Designing a minibinder against a bacterial aldoketomutase

The binder covers a stretch of β-sheet on a bacterial aldoketomutase, where aromatic and aliphatic side chains form a hydrophobic patch bordered by charged residues. The 88-residue starting design lays its first helix across this patch and pairs its first strand with the sheet's edge.

Target sequence: MKFLWTTIYVTHLDESIAFYTELVGLKLLRRFAAGPGMELAFLGNGVEGETTVELLADSSQSAVQHGDFVSLGFAVESLDAMLETVKSKNIPVHSGPIETPASKFFTVKDPNGLSVQFFQAK

Starting binder: DEQRLRQLRRDFAIALPRIANENLPLGDDDFDDLERQIAELAREFPELFEGGNSIEFELMPEDGDDVIVFTISMDDDGTVRLERYRRQ

Co-folded model of the target and the binder:
């Protein structure tokens, strides 16, 4: 069984695309509009043709709530550099940074309140 | 009810981009396979077209290309109709 992608329901598609492309470093593969108030974006990790994150914006929903029940993890080369980047973008650190003998990591919230963890293996 | 209809809209909205993505790139503006698959999908979602409703599906095949708009509708007998145009 191979993991393919996650689908994130979002409030505002452009803001969510910016977060996952500009901060996280995913690539926008393609956008779609699929009915009134329905927009989608497929995001990849740089492997040709592979989608890793799907964003679905449904304007008939006034709000989405992801809570703390789901967290997405992304590997980074330097956690310290990512901490400086989120600071420069005025993105609050939601939890951490936490350091273990094997790793360090911290969490932010995406524009929809979904937890996103940046993780550096030591 | 409204919750069920919302889920149907989402299921349709998720499936359409996956169909389109499998058919890209389009050679010589050949939309025949894409339109056939869209029509087959639409027949699985008749509730979305009740009351003469239509659904627009927008696709930009490559960055910088014109947007292609498909207008999807369904006749009372379940026949799917597709119209296509480019938006510059």
């Amino acid at each position: 069984m191979k993991f393919l992608w996650t689908t994130i329901y979002v409030t505002h598609l452009d803001e969510s695309i910016a977060f996952y492309t500009e901060l996280v470093g995913l690539k926008l593969l393609r956008r779609f509009a699929a009915g009134p108030g329905m927009e989608l974006a497929f995001l990849g990790n740089g492997v040709e043709g592979e989608t890793t994150v799907e964003l679905l914006a449904d304007s008939s929903q006034s709000a989405v709530q992801h809570g703390d029940f789901v967290s997405l993890g992304f590997a980074v080369e330097s956690l310290d550099a990512m901490l400086e980047t989120v600071k420069s973008k005025n993105i609050p650190v939601h939890s951490g940074p936490i350091e273990t003998p094997a790793s360090k990591f911290f969490t932010v919230k995406d524009p929809n309140g979904l937890s996103v963890q940046f993780f550096q293996a030591k | 009810d409204e919750q069920r209809l919302r889920q149907l809209r989402r299921d349709f909205a998720i499936a359409l981009p996956r169909i389109a993505n499998e058919n890209l790139p389009l050679g010589d503006d050949d939309f025949d396979d894409l339109e056939r698959q869209i029509a087959e999908l639409a027949r699985e979602f008749p509730e979305l077209f009740e009351g003469g409703n239509s659904i627009e599906f927008e696709l930009m095949p490559e960055d910088g290309d014109d947007v292609i708009v498909f207008t999807i509708s369904m006749d009372d007998d379940g026949t799917v109709r597709l119209e296509r145009y480019r938006r510059q």

Every structure and binding outcome described here is computed, and none is measured. Each step mutates the best design so far, called the reference. Residues belong to the binder unless marked as the target's.

1. Arg10 forms a salt bridge with target Asp58, Leu24 touches target Arg30, and Phe57 and Leu59 lie against target Phe32. Does Arg10Trp+Leu24Phe+Phe57Leu+Leu59Val compromise predicted binding? No, it is about the same, and the starting design remains the reference. Trp10 loses the salt bridge and Leu57 no longer reaches target Ala34, while Phe24, Ala20 and Asn21 gain contact with target Phe32. The gains may offset the losses.

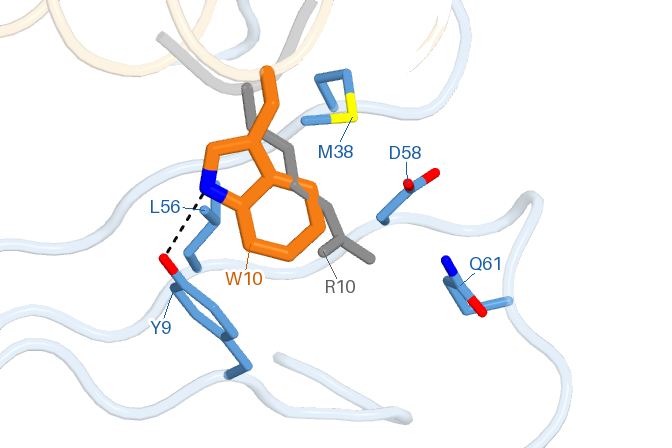
Arg10Trp near target Tyr9 and Asp58, with the old side chain gray, the new one orange and target residues blue. Only one of the repeated predictions is pictured each time, with dashes for its possible hydrogen bonds; the text counts only contacts that most of the models share.

2. Ala13 touches target Met38, Phe57 rests on target Phe32 and Ala34, and Glu56 and Glu58 pair with the target's backbone. Where does Ala13Glu+Glu56Gln+Phe57Ser+Glu58Arg land relative to the reference? Below it in predicted binding. The variant cannot be placed reliably, but removing the aromatic ring may leave the strand less well supported.

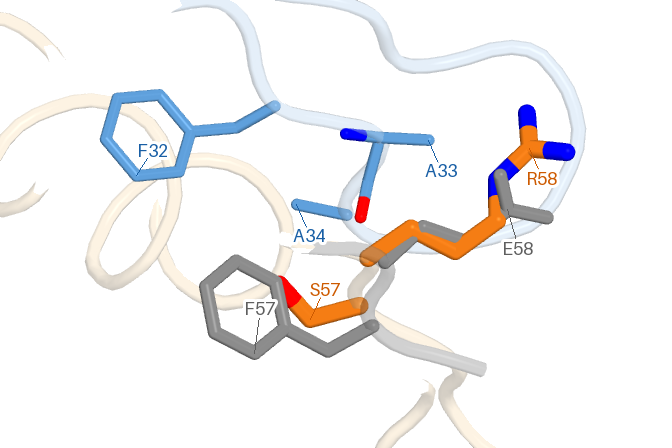
Phe57Ser+Glu58Arg, overlaid on the reference pose, with target Phe32, Ala33 and Ala34.

3. Ile14 touches target Leu56, and Leu59 touches target Phe32. What happens to binding with Ile14Leu+Leu59Ile? It is predicted to rise sharply, and this variant becomes the reference. Leu14 now also reaches target Thr7 and Leu40, and Ile59 adds target Arg30. Met60 gains a backbone hydrogen bond with target Arg31, although Asn21 loses its bond to target Arg30. These swaps alter branching without altering size, suggesting a better fit of shape.

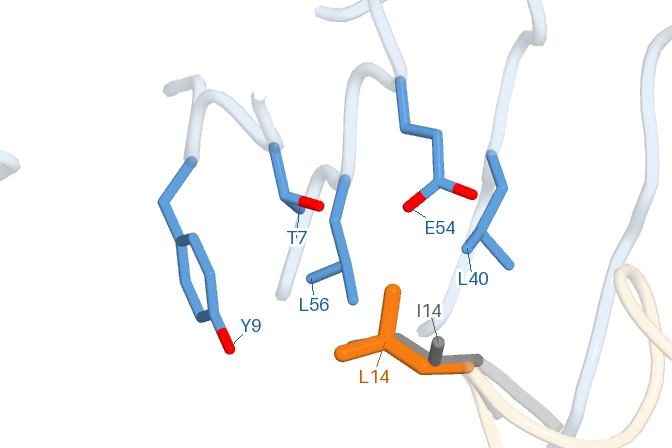
Ile14Leu among target Thr7, Leu40 and Leu56.

4. Glu56 pairs with the backbone of target Gly35, and Ile59 contacts target Arg30 and Phe32. Does Glu56Gln+Ile59Leu compromise binding? Yes, the predicted loss is large. Gln56 keeps its pairing, but Leu59 loses target Arg30, and Met60 loses its backbone bonds to target Arg30 and Arg31. Together with step 3, this suggests that isoleucine helps position the adjoining backbone.

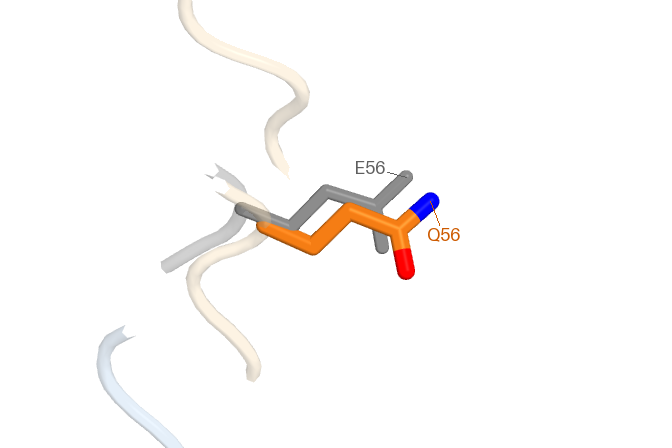
Glu56Gln, with no target residue close enough to draw.

5. Arg10 engages target Tyr9, Asp58 and Gln61, while Ala20 grazes target Phe32. Where does Arg10Gly+Ala20Glu land relative to the reference? Far below it in the predictions, with no dependable bound structure. Glycine removes the salt-bridging side chain and may loosen the helix, while glutamate brings charge toward a hydrophobic ring.

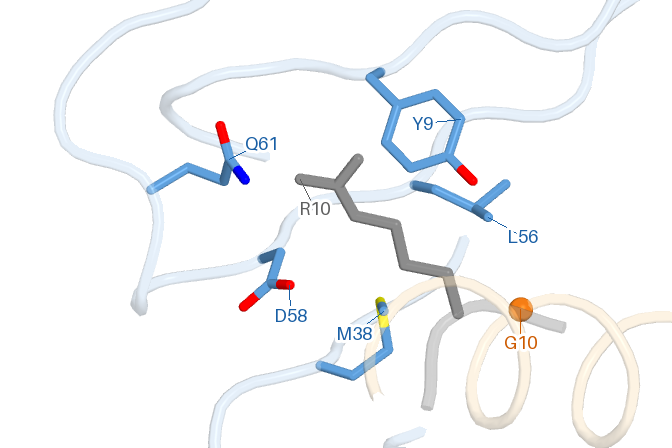
Arg10Gly beside target Tyr9, Asp58 and Gln61.

6. Arg10 bonds to target Asp58 and Gln61, and Ile59 sits against target Arg30 and Phe32. What happens to binding with Arg10Lys+Ile59Trp? It is expected to fall steeply, and the binder's placement becomes uncertain. Lysine keeps the charge but lacks arginine's broad hydrogen-bonding group, and tryptophan may be too bulky. Either could be responsible.

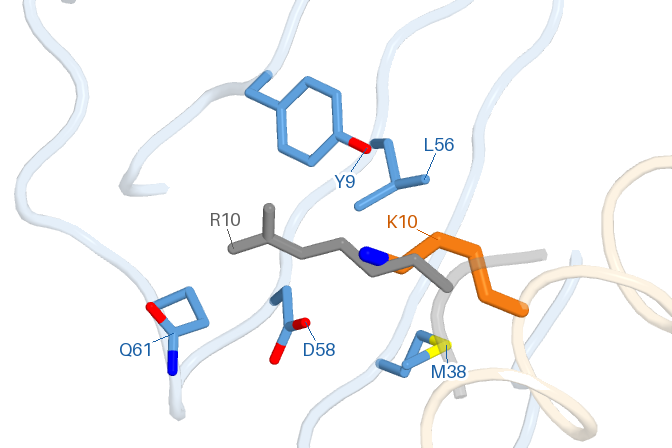
Arg10Lys with target Tyr9, Asp58 and Gln61.

7. Pro17 nestles among target Phe32, Leu40 and Phe42, while Arg18 touches target Trp5 and forms a salt bridge with target Glu54. Does Pro17Tyr+Arg18His compromise binding? Yes, severely in the prediction, which yields no trustworthy complex. Tyrosine may crowd the patch, and the shorter, mostly neutral histidine probably cannot maintain the salt bridge.

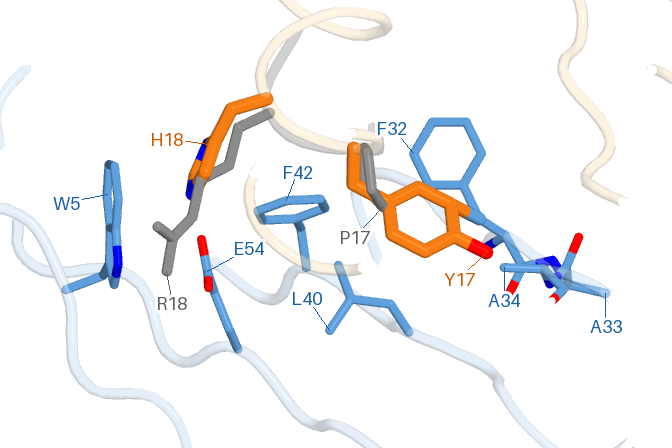
Pro17Tyr+Arg18His near target Trp5, Phe32, Phe42 and Glu54.

8. Ala13, Leu14 and Asn21 cover target Met38, Leu40 and Phe42, respectively, and Glu62 forms a salt bridge with target Arg30. Where does Ala13Pro+Leu14Phe+Asn21Arg+Glu62Trp land relative to the reference? Far below it in computed binding. No reliable contacts emerge, though a proline within the helix and the larger side chains could each disturb the fit.

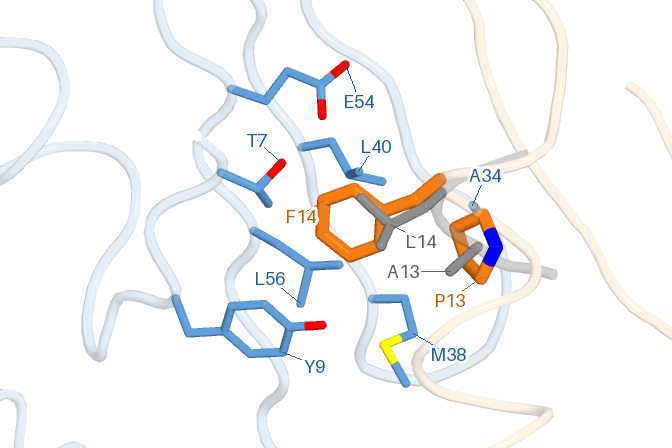
Ala13Pro+Leu14Phe, overlaid on the reference pose, with target Met38, Leu40 and Leu56.

9. Glu56 bonds through its backbone to target Gly35, and Glu62 pairs its charge with target Arg30. What happens to binding with Glu56Asp+Glu62Thr? It is predicted to go up, and both mutations join the reference. Asp56 keeps the backbone bond, and Thr62 touches target Arg30 without a salt bridge. These contacts do not explain the gain.

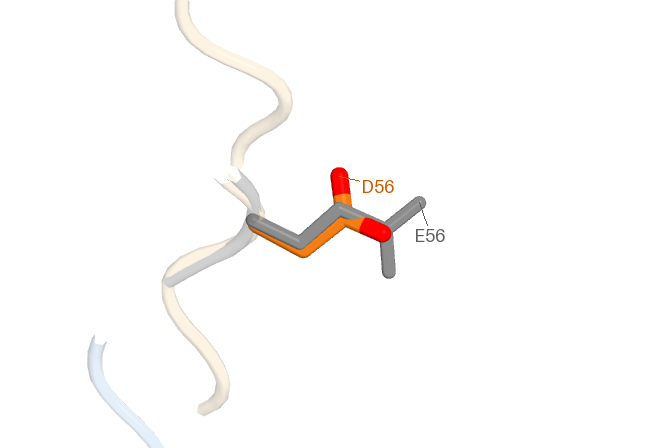
Glu56Asp, with no target residue near enough to show.

10. Ala13 touches target Met38, while Met60 rests on target Arg31 and Phe32 and bonds through its backbone to target Arg30 and Arg31. Does Ala13Glu+Met60Tyr compromise binding? Yes, modelled binding is much weaker. Glu13 adds contact with target Ala34, but Tyr60 loses the bond to target Arg30, and Arg18 leaves target Phe42. The missing bond or the charge beside the hydrophobic patch may be to blame.

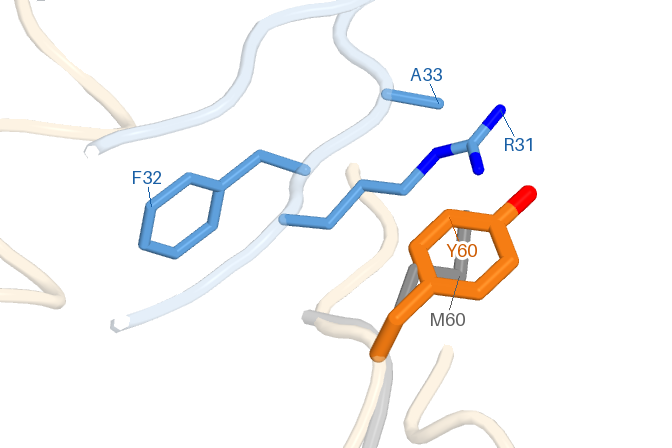
Met60Tyr beside target Arg31, Phe32 and Ala33.

11. Leu24 leans on target Arg30, and Glu58 pairs with target Ala33. Where does Leu24Ala+Glu58Met land relative to the reference? Far below it, by prediction. Met58 keeps the pairing, but target Arg30 now bonds to the backbones of Ala20 and Ala24, losing its contact with Ile59 and its bond to Met60. Shortening Leu24 may let that arginine swing away from the binder's strand.

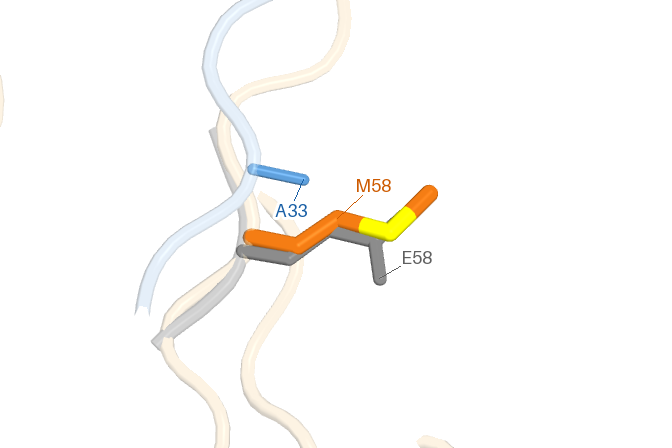
Glu58Met next to target Ala33.

12. Arg6 only brushes target Gln61, and Thr62 contacts target Arg30. What happens to binding with Arg6Leu+Thr62Trp? It is predicted to go down. Leu6 settles against target Gln61, but Trp62 finds no lasting contact, and Met60 loses its bond to target Arg30. The large ring may unsettle this loop.

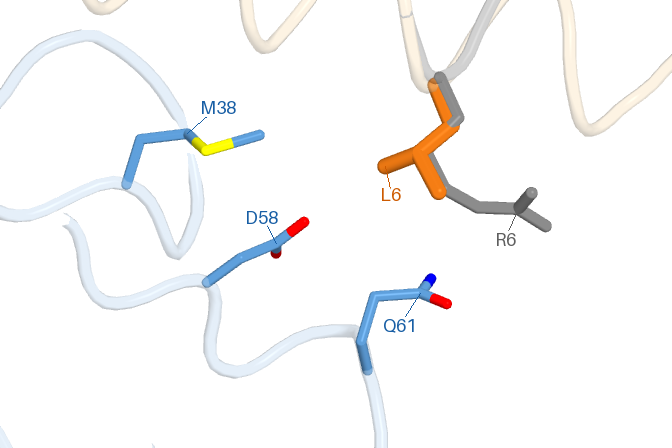
Arg6Leu near target Met38, Asp58 and Gln61.

13. Pro17 contacts target Phe32, Leu40 and Phe42, and Asn21 also meets target Phe42. Does Pro17Val+Asn21Trp compromise binding? No, predicted binding is about level, so the reference stays. Val17 keeps proline's contacts and Trp21 adds target Leu29 and Arg30, while Arg18 loses target Phe42. Position 17 evidently need not be proline, and broader contact brings no clear benefit here.

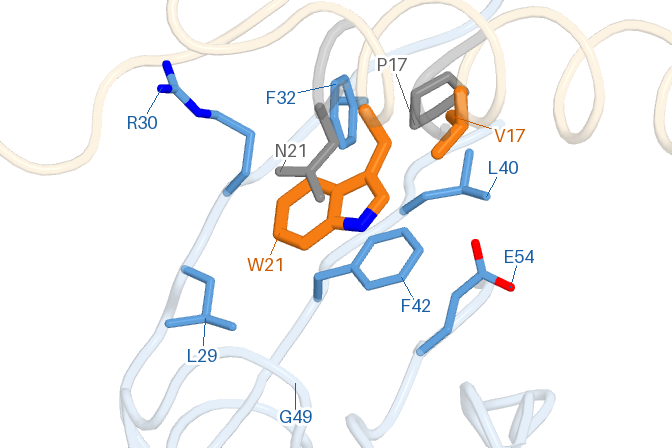
Pro17Val+Asn21Trp with target Leu29, Arg30, Phe32, Leu40 and Phe42.

14. Leu16 skims target Ala34, Arg18 engages target Trp5, Phe42 and Glu54, and Asp56 and Ile59 line the sheet's edge. Where does Leu16Asn+Arg18Pro+Asp56Ile+Ile59Leu land relative to the reference? Far below it in the predictions, with its position on the target unresolved. Proline removes the charge and may distort the helix, and Ile59Leu was also part of the loss in step 4.

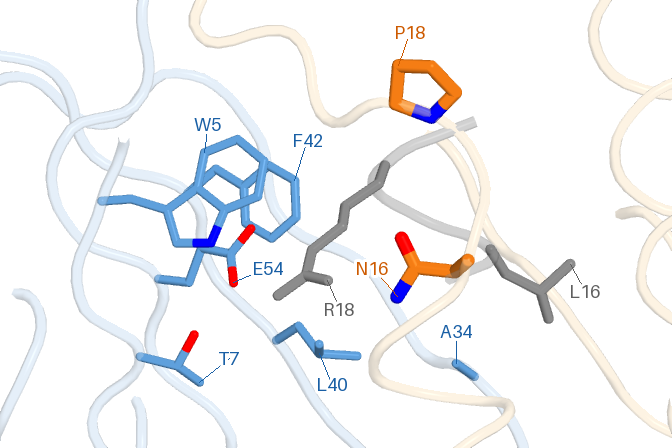
Leu16Asn+Arg18Pro, overlaid on the reference pose, with target Trp5, Ala34, Phe42 and Glu54.

15. Arg10 contacts target Tyr9, Met38, Asp58 and Gln61, whereas Leu16 hardly reaches target Ala34. What happens to binding with Arg10Pro+Leu16Tyr? It is expected to drop sharply, and no credible bound arrangement appears. Proline cannot replace the salt bridge and lacks the backbone NH used in helical bonding, making it a plausible cause.

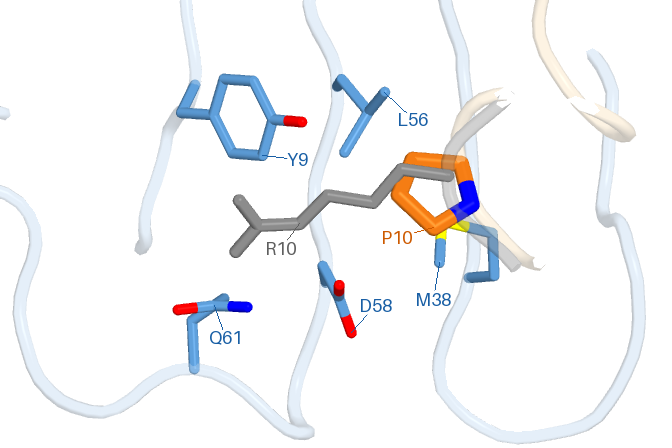
Arg10Pro among target Tyr9, Met38, Asp58 and Gln61.

16. Phe31 has no stable target contact, while Glu58, Met60 and Thr62 run along target Arg30 to Ala33. Does Phe31Leu+Glu58Ser+Met60Glu+Thr62Glu compromise binding? Yes, predicted binding weakens. Glu60 and Glu62 form salt bridges with target Arg31 and Arg30, respectively, but position 60 loses its backbone bond to target Arg30, and Ser58 retains only its backbone pairing. Exposed salt bridges may not repay those losses, and Leu31 could affect the binder's fold.

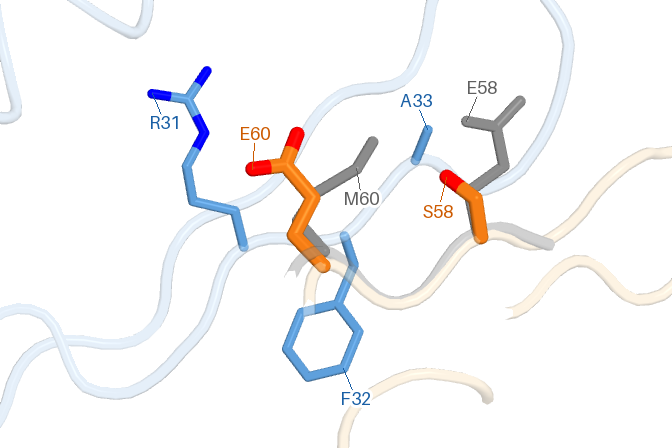
Glu58Ser+Met60Glu along target Arg31, Phe32 and Ala33.

17. Leu5, Asp11 and Asp65 make no persistent target contact, while Pro17 sits on target Phe32, Leu40 and Phe42. Where does Leu5Arg+Asp11Gln+Pro17Ala+Asp65Pro land relative to the reference? Above it in predicted binding, so it becomes the reference. Ala17 keeps both rings, Arg9 gains target Met38 and a bond to the backbone of target Pro36, and Arg10 nestles against target Asp58. Alanine may allow a more regular helix, although the other mutations, still off the interface, could contribute.

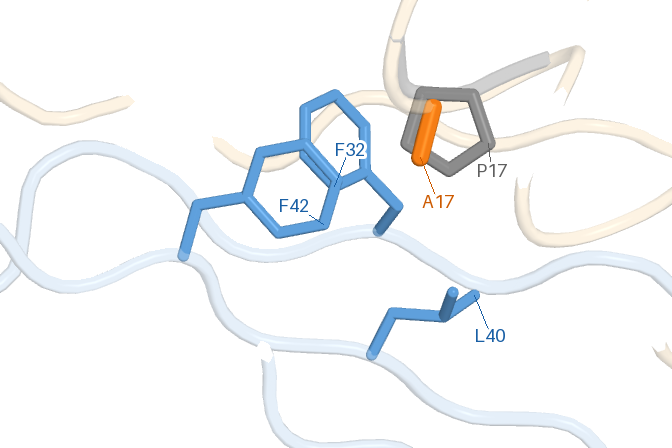
Pro17Ala facing target Phe32, Leu40 and Phe42.

18. Arg9 and Asn21 hydrogen-bond to target Pro36 and Thr51, respectively, and Ala17 and Ala20 touch target Phe32. What happens to binding with Arg9Phe+Ala17Ser+Ala20Phe+Asn21Glu? It is predicted to fall a long way. Phe9 spreads over target Ala34 to Pro36 and Met38, and Arg6 gains bonds to the target's backbone. However, the hydrogen bonds from positions 9 and 21 vanish, as does Arg10's to target Gln61. These losses, or added polarity beside target Phe42, may outweigh the gains.

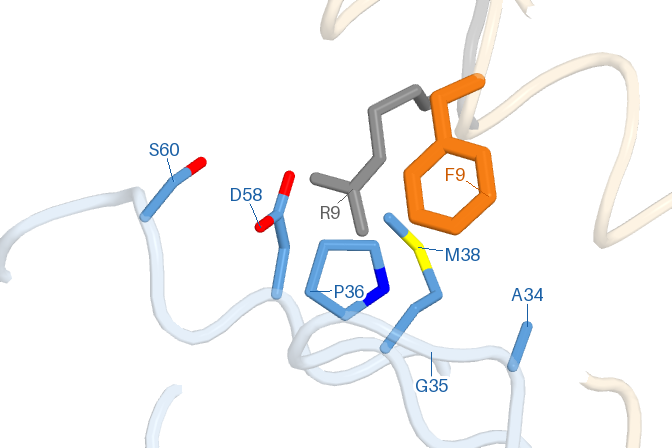
Arg9Phe near target Ala34, Gly35, Pro36 and Met38.

The best design comes from step 17 and is predicted to bind far better than the start. It carries Ile14Leu+Leu59Ile, Glu56Asp+Glu62Thr and Leu5Arg+Asp11Gln+Pro17Ala+Asp65Pro.

Final binder: DEQRRRQLRRQFALALARIANENLPLGDDDFDDLERQIAELAREFPELFEGGNSIDFEIMPTDGPDVIVFTISMDDDGTVRLERYRRQ

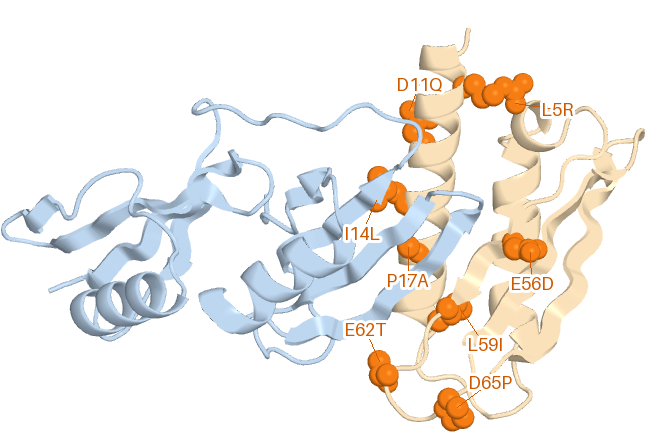
The final complex, with the target pale blue, the binder pale orange and side chains that differ from the start as orange spheres.

Because mutations always came in groups, preferences at single positions are inferences. On the helix, the predictions favor leucine at 14 against target Thr7, Leu40 and Leu56, with small nonpolar residues at 13, 17 and 20 over the hydrophobic patch. Arg10 and Arg18 flank these with salt bridges to target Asp58 and Glu54, while Arg9 and Asn21 add hydrogen bonds.

Along the sheet's edge, the predictions favor backbone pairing through Asp56, Glu58 and Met60, with Phe57 and Ile59 against target Phe32, and Leu24 and a compact Thr62 beside target Arg30. Every variant that lost the bond from position 60's backbone to that arginine fared worse. The predictions also argue against putting proline or glycine at the helix's contact positions, acidic residues beside the patch, or large rings at 17, 59 and 62.